The target is a STAS/SEC14 domain-containing protein from Hymenobacter.

Target sequence: MPPSLYFENPAGRLLADAQGFVRLEWLPGSGDGAAVRAVFEQALVLLTSTGWLRMLINQQHLTPFTPEIVQWLLTDWFPRATGPGYYRWGAILSADNVFARLATTDMVGQARAQHQMLYQYFEEEPAAINWLLSQY

Starting binder sequence: NNRRRREREALKRFMEYLLGIIERRMRLSKGDKKKRRKVLADTKEAYENFQKLLEKTGDGETKENIREFLRSLEITLEELEKLQ

Folding the sequences together gives this model.
Amino acid sequence: MPPSLYFENPAGRLLADAQGFVRLEWLPGSGDGAAVRAVFEQALVLLTSTGWLRMLINQQHLTPFTPEIVQWLLTDWFPRATGPGYYRWGAILSADNVFARLATTDMVGQARAQHQMLYQYFEEEPAAINWLLSQY
Amino acid sequence: NNRRRREREALKRFMEYLLGIIERRMRLSKGDKKKRRKVLADTKEAYENFQKLLEKTGDGETKENIREFLRSLEITLEELEKLQ
């Protein structure tokens, strides 16, 4: 069964994968901060409405988030999205853009330390999905 | 003129943000050779990308800001390479 498109804007798209995880695909960026925030807000809605704990996050085409977006994620979004019984595992397809990779690796490290998120980086989707589905 | 100033200021803030990230990763890599190799490789890649940006940049003030950032990265790279 192909994944179902849930939401799309200029910054990214969200799909529901019947295997039990959300797919977040970042698009090459003309999106402003509002478009990026909207993707995260809709990801939260989809995760909570499904009860799913897992995301596959494609950052291959990601351009760097602004420092303001990163601060908002760490101080507002992650506290609302995580915790016992909530979003816990993210499999990330690594960004091609080094600046996006630097910024998101740093942010992910802070999310792990502050919010108990478990992220893993991958170069290929099959390995990412296998890892994601083996997490308990 | 105002657009050019805003673009120059935005790039400067982004370079300062990147320096903060790299410094934090360097501190957090202490005692971990694998993490240190990764931050070294990423810092080298960032350096190469900004060298290319410098070559394509016509604005003199923007060029100088990029040169200053590259000098900061050179210091960081020297420090990371000493710990190899």

Every structure and binding effect described here was predicted by computation, not measured.

The first variant was F14H+E45D+A46L+N49L. On the binder's first helix, F14 lay against target P64 and F99. On the second, E45 touched target V98 and formed a salt bridge with R101, while A46 and N49 met F99. Predicted affinity decreased relative to the starting design, which remained the baseline. No reliable pose emerged, and the loss could not be assigned to any one substitution.

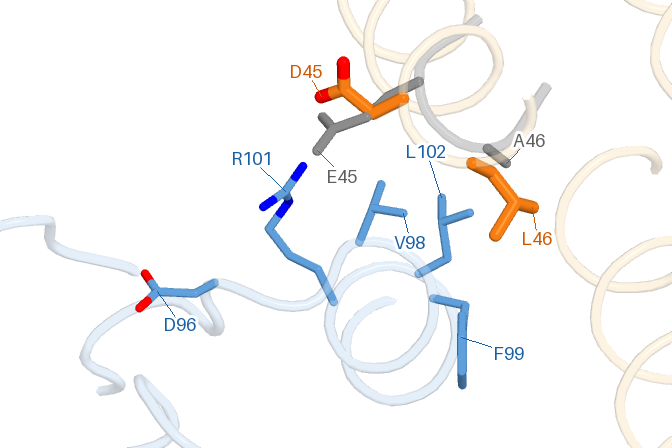
E45D and A46L near target V98, F99 and R101, with old side chains gray, new ones orange and target residues blue. These views use one predicted model apiece and draw its polar contacts as dashes; the text follows the consensus of the predictions, so the two can differ.

In L18H+R24T+E45A+F50Y, the original L18 and F50 both contacted target F99, while R24 and E45 paired with target D106 and R101, respectively. Modelled binding worsened sharply, and the binder could not be placed with confidence. Removing two salt bridges while adding polar groups beside a phenyl ring may have been too much at once.

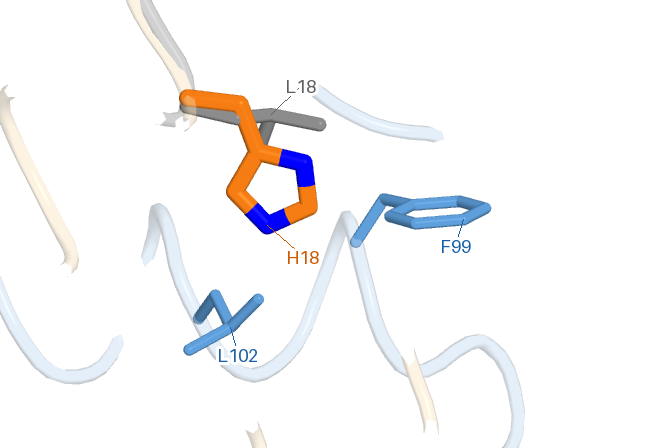
L18H near target F99 and L102, with the variant laid onto the baseline pose.

L18Y+R24K+A46T+F50M replaced three binder residues around target F99, along with the arginine paired with target D106. With these in place, the target was predicted to be engaged far less well than by the baseline. The pose was uncertain. Lysine kept the positive charge, so altered packing around F99 was a plausible cause, though not an isolated one.

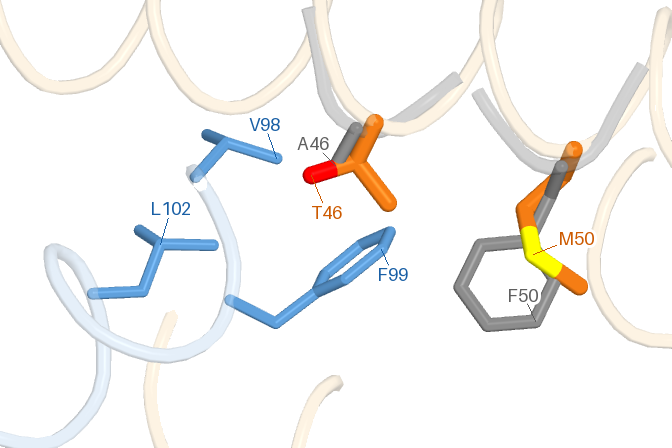
F50M and A46T near target V98, F99 and L102, overlaid on the baseline pose.

E45D was then tried alone, shortening the side chain that reached target V98 and R101. This sequence was predicted to bind more loosely, with no dependable pose. Aspartate has the same charge but one fewer methylene, which suggested that reach mattered here.

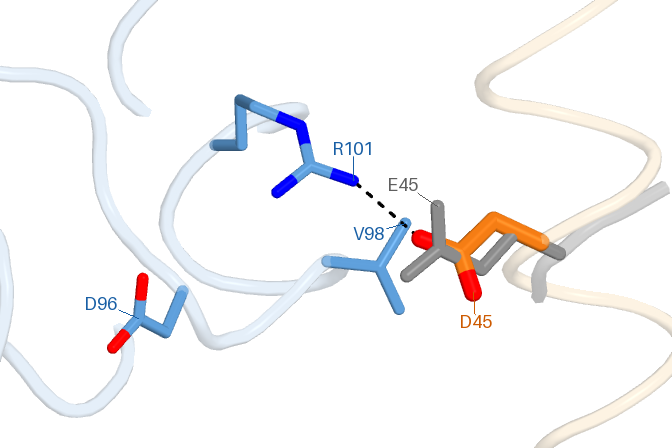
E45D beside target D96, V98 and R101.

Y17S changed the first-helix residue resting on target P67. Computed binding got much worse, and no convincing complex formed. Aromatic rings stack well against proline, and serine was probably too small to provide such a surface.

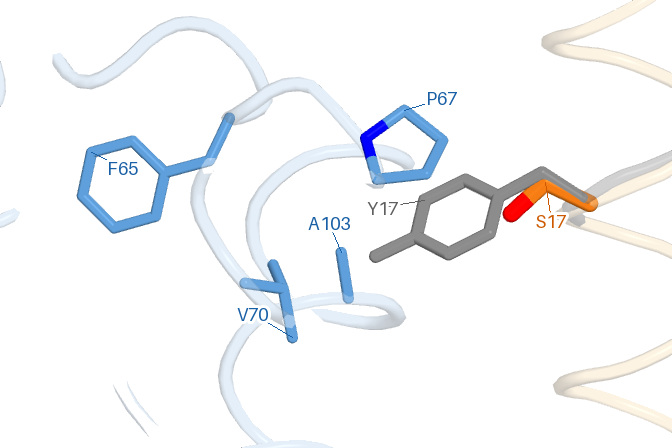
Y17S near target P67 and V70, superimposed on the baseline pose.

Next came I21H, at a first-helix position spanning target L102, A103 and D106. Predicted affinity fell far below the baseline. There was no trustworthy pose to inspect, but a flat, polar imidazole likely fitted this largely nonpolar patch less well than isoleucine.

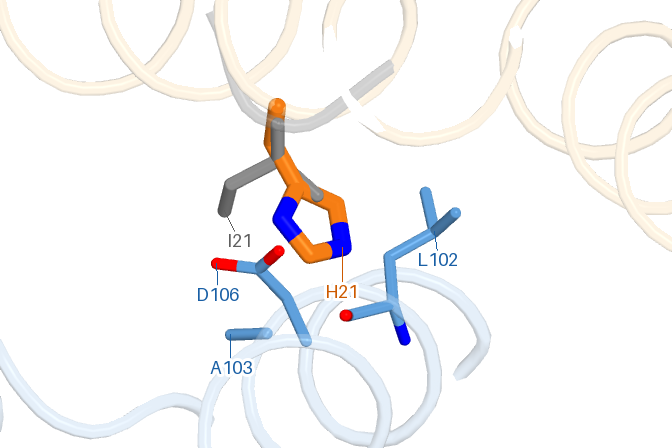
I21H near target L102, A103 and D106, laid onto the baseline pose.

A46Y enlarged the small second-helix residue next to target F99. Expected affinity decreased steeply, and the binder's placement became uncertain. The tyrosine ring may have needed more room than the interface offered.

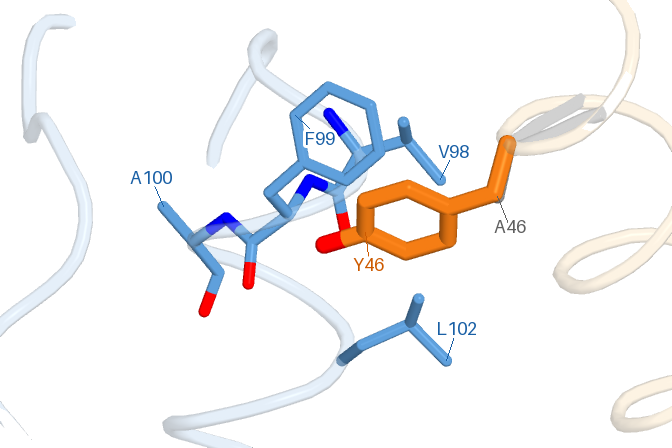
A46Y near target V98, F99 and L102, overlaid on the baseline pose.

I22Q put an amide where the first helix touched target L102. Binding worsened greatly in the prediction, again without a reliable pose. Glutamine probably made a poor partner for leucine, which cannot hydrogen-bond through its side chain.

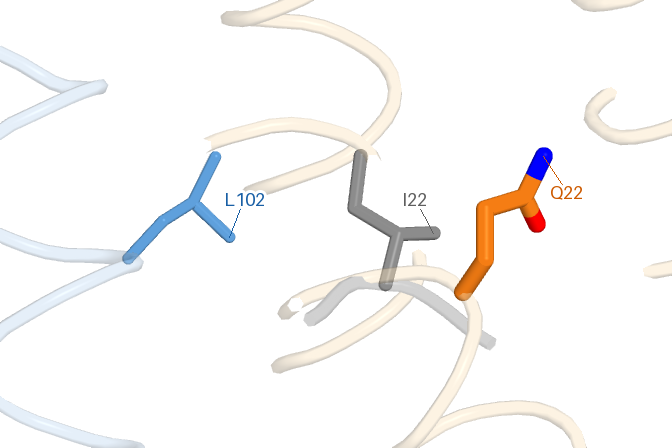
I22Q beside target L102, superimposed on the baseline pose.

V39A trimmed a second-helix residue that had no consistent contact with the target. With it in place, the modelled target was engaged far better, and this variant became the baseline. A39 made no consistent contact either, so the contacts did not explain the gain. Alanine's strong helix preference, or a shift in packing between the binder's helices, may have contributed.

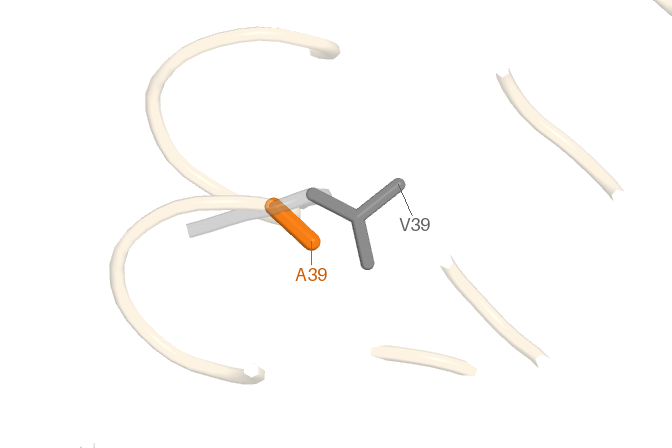
V39A, with no target residue close enough to be drawn.

A46I was made on this baseline, where the alanine only grazed target V98, F99 and L102. The sequence was predicted to bind much more loosely and was set aside. I46 did pack against all three, and binder R25 gained contact with target L102, but binder K38 came near the like-charged target R101. Crowding or repulsion may have outweighed the added contact, though neither was established.

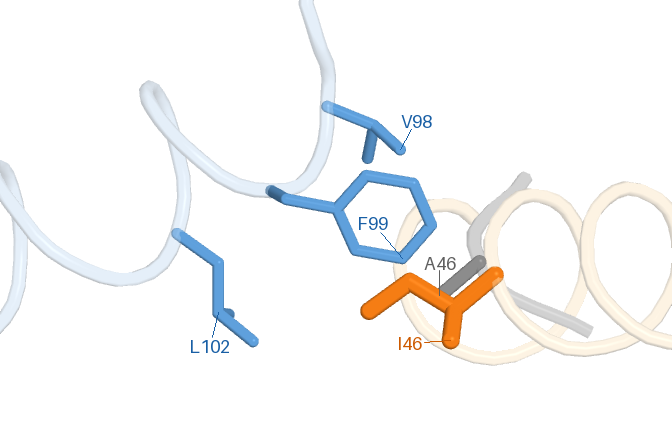
A46I among target V98, F99 and L102.

N1S+M15L+Y17F+F50S followed. N1, at the binder's terminus, and M15, in the first helix, had no lasting target contacts; Y17 touched target P67, and F50 touched F99. Predicted binding got better, and all four substitutions were carried forward. F17 reached target V70 as well as P67, S50 only brushed F99, and S1 and L15 remained out of contact. Binder R13 gained a salt bridge to target E68, and R25 met target L102. Losing the hydroxyl may have let ring 17 settle onto nonpolar surface, but no single substitution could be credited. Binder K38 approached target R101 here too, so that approach did not preclude a gain.

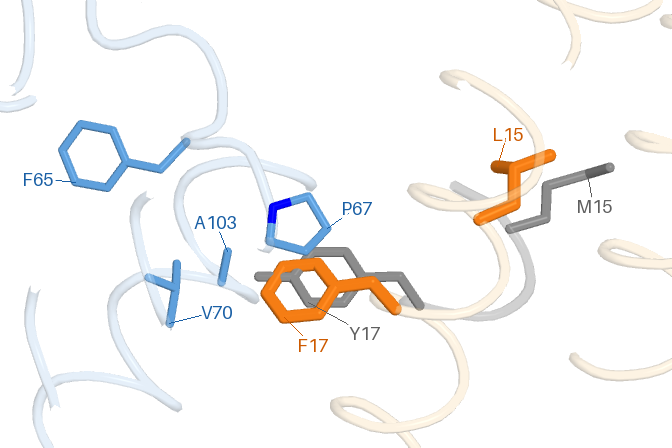
Y17F and M15L, with target F65, P67, V70 and A103.

In F17Y+R25A+A41K+N49R, the outgoing F17 touched target P67 and V70, R25 touched L102, and N49 touched V98 and F99; A41 had no regular partner. Computed affinity dropped far below the baseline, and the pose was unresolved. Added positive charge on the helix facing target R101 could have hurt, as could the changes at 17 and 25.

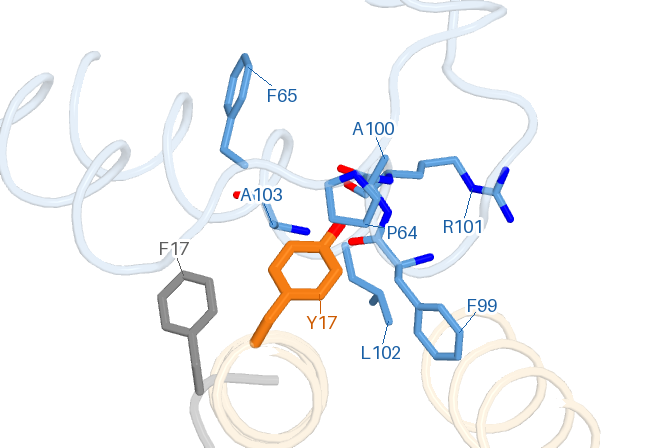
F17Y with target P64, F65, F99 and A103, laid onto the baseline pose.

A46I was tried on the updated baseline, with A46 still in light contact with target V98, F99 and L102. Predicted affinity was roughly maintained, and the baseline was unchanged. I46 again packed against all three. Binder K38 moved away from target R101, but binder D42 lost its salt bridge to that arginine, so the effects may have cancelled. F50S, one helical turn away, might also have made room for the isoleucine.

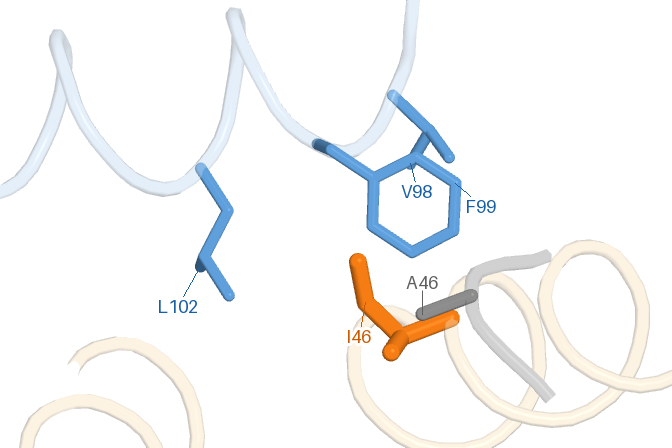
A46I beside target V98, F99 and L102.

R13K exchanged the first-helix residue paired with target E68. Modelled binding held about level, and the baseline kept arginine. K13 formed the same salt bridge, suggesting that either long, positive side chain could serve.

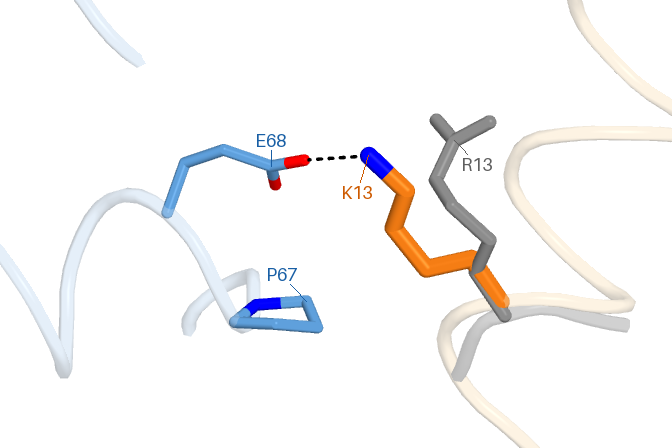
R13K near target P67 and E68.

D42I replaced a second-helix aspartate that formed a salt bridge with target R101. The target was predicted to be engaged better, and the substitution joined the baseline. I42 packed against target V98 and L102. Binder R25 traded its L102 contact for a hydrogen bond to target T105, and binder K38 no longer sat near R101. Covering nonpolar surface was apparently worth more than the ion pair, perhaps because binder E45 could still pair with R101.

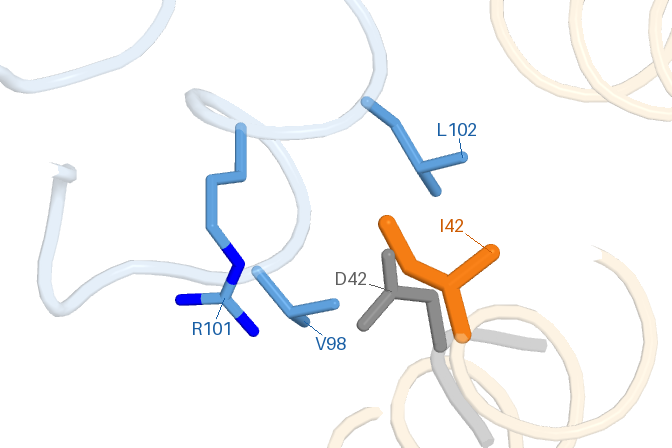
D42I among target V98, R101 and L102.

F14R+F17Y+R25E+E45K altered the rings on target P64/F99 and P67/V70, the hydrogen bond to T105, and the salt bridge to R101. The sequence was predicted to bind far more loosely, with no credible pose. It put a charge on a nonpolar patch and a lysine opposite an arginine, either of which could have been costly.

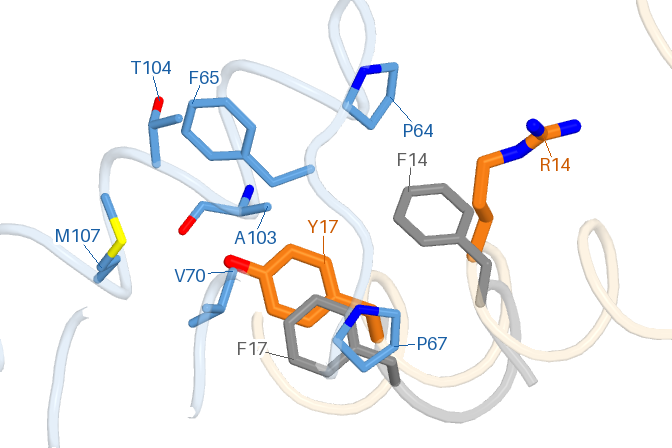
F17Y and F14R near target P64, F65, P67 and V70, overlaid on the baseline pose.

A46I was also tested alongside I42, where A46 still made only glancing contact with target V98, F99 and L102. Predicted binding stayed about where it was, and alanine was retained. I46 filled in against those residues, while binder R25 lost its hydrogen bond to target T105. Extra packing at 46 again seemed to bring no net benefit.

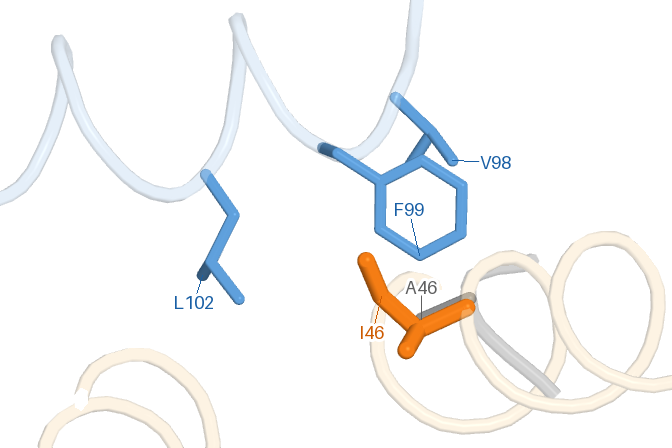
A46I next to target V98, F99 and L102.

The best design overall was N1S+M15L+Y17F+V39A+D42I+F50S, with a confidently modelled interface and far better predicted binding than the start.

Final binder sequence: SNRRRREREALKRFLEFLLGIIERRMRLSKGDKKKRRKALAITKEAYENSQKLLEKTGDGETKENIREFLRSLEITLEELEKLQ

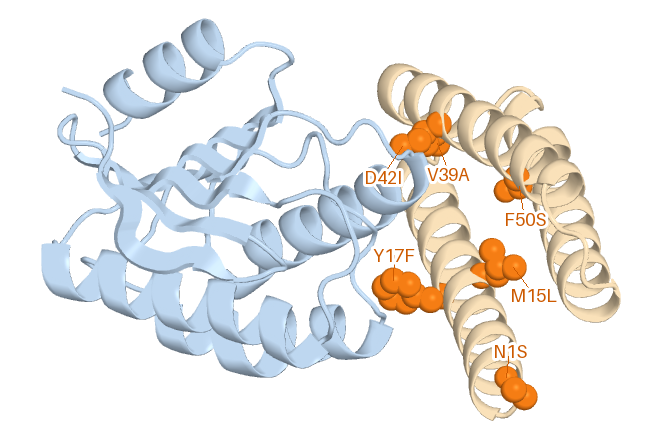
The final complex, with the target pale blue, the binder pale orange and side chains that differ from the start as orange spheres.

For this target, the predictions favored a nonpolar face built from two helices. Binder F14 and L18 covered target F99, with F14 also reaching P64, and an aromatic ring at 17 covered P67 and V70. Isoleucines at 21, 22 and 42 surrounded target L102, with I42 and N49 also meeting V98. Around this face, the models favored long polar side chains: arginine or lysine at 13 for target E68, R24 for D106, R25 for T105, and E45 for R101. Alanine was preferred at 39, although it made no steady contact, and sufficed at 46.

The predictions argued against serine at 17, polar replacements at 21 or 22, and a shorter acid at 45. Added bulk at 46 was neutral at best and sometimes very costly, whereas a hydrophobic side chain at 42 was favored even at the price of a salt bridge.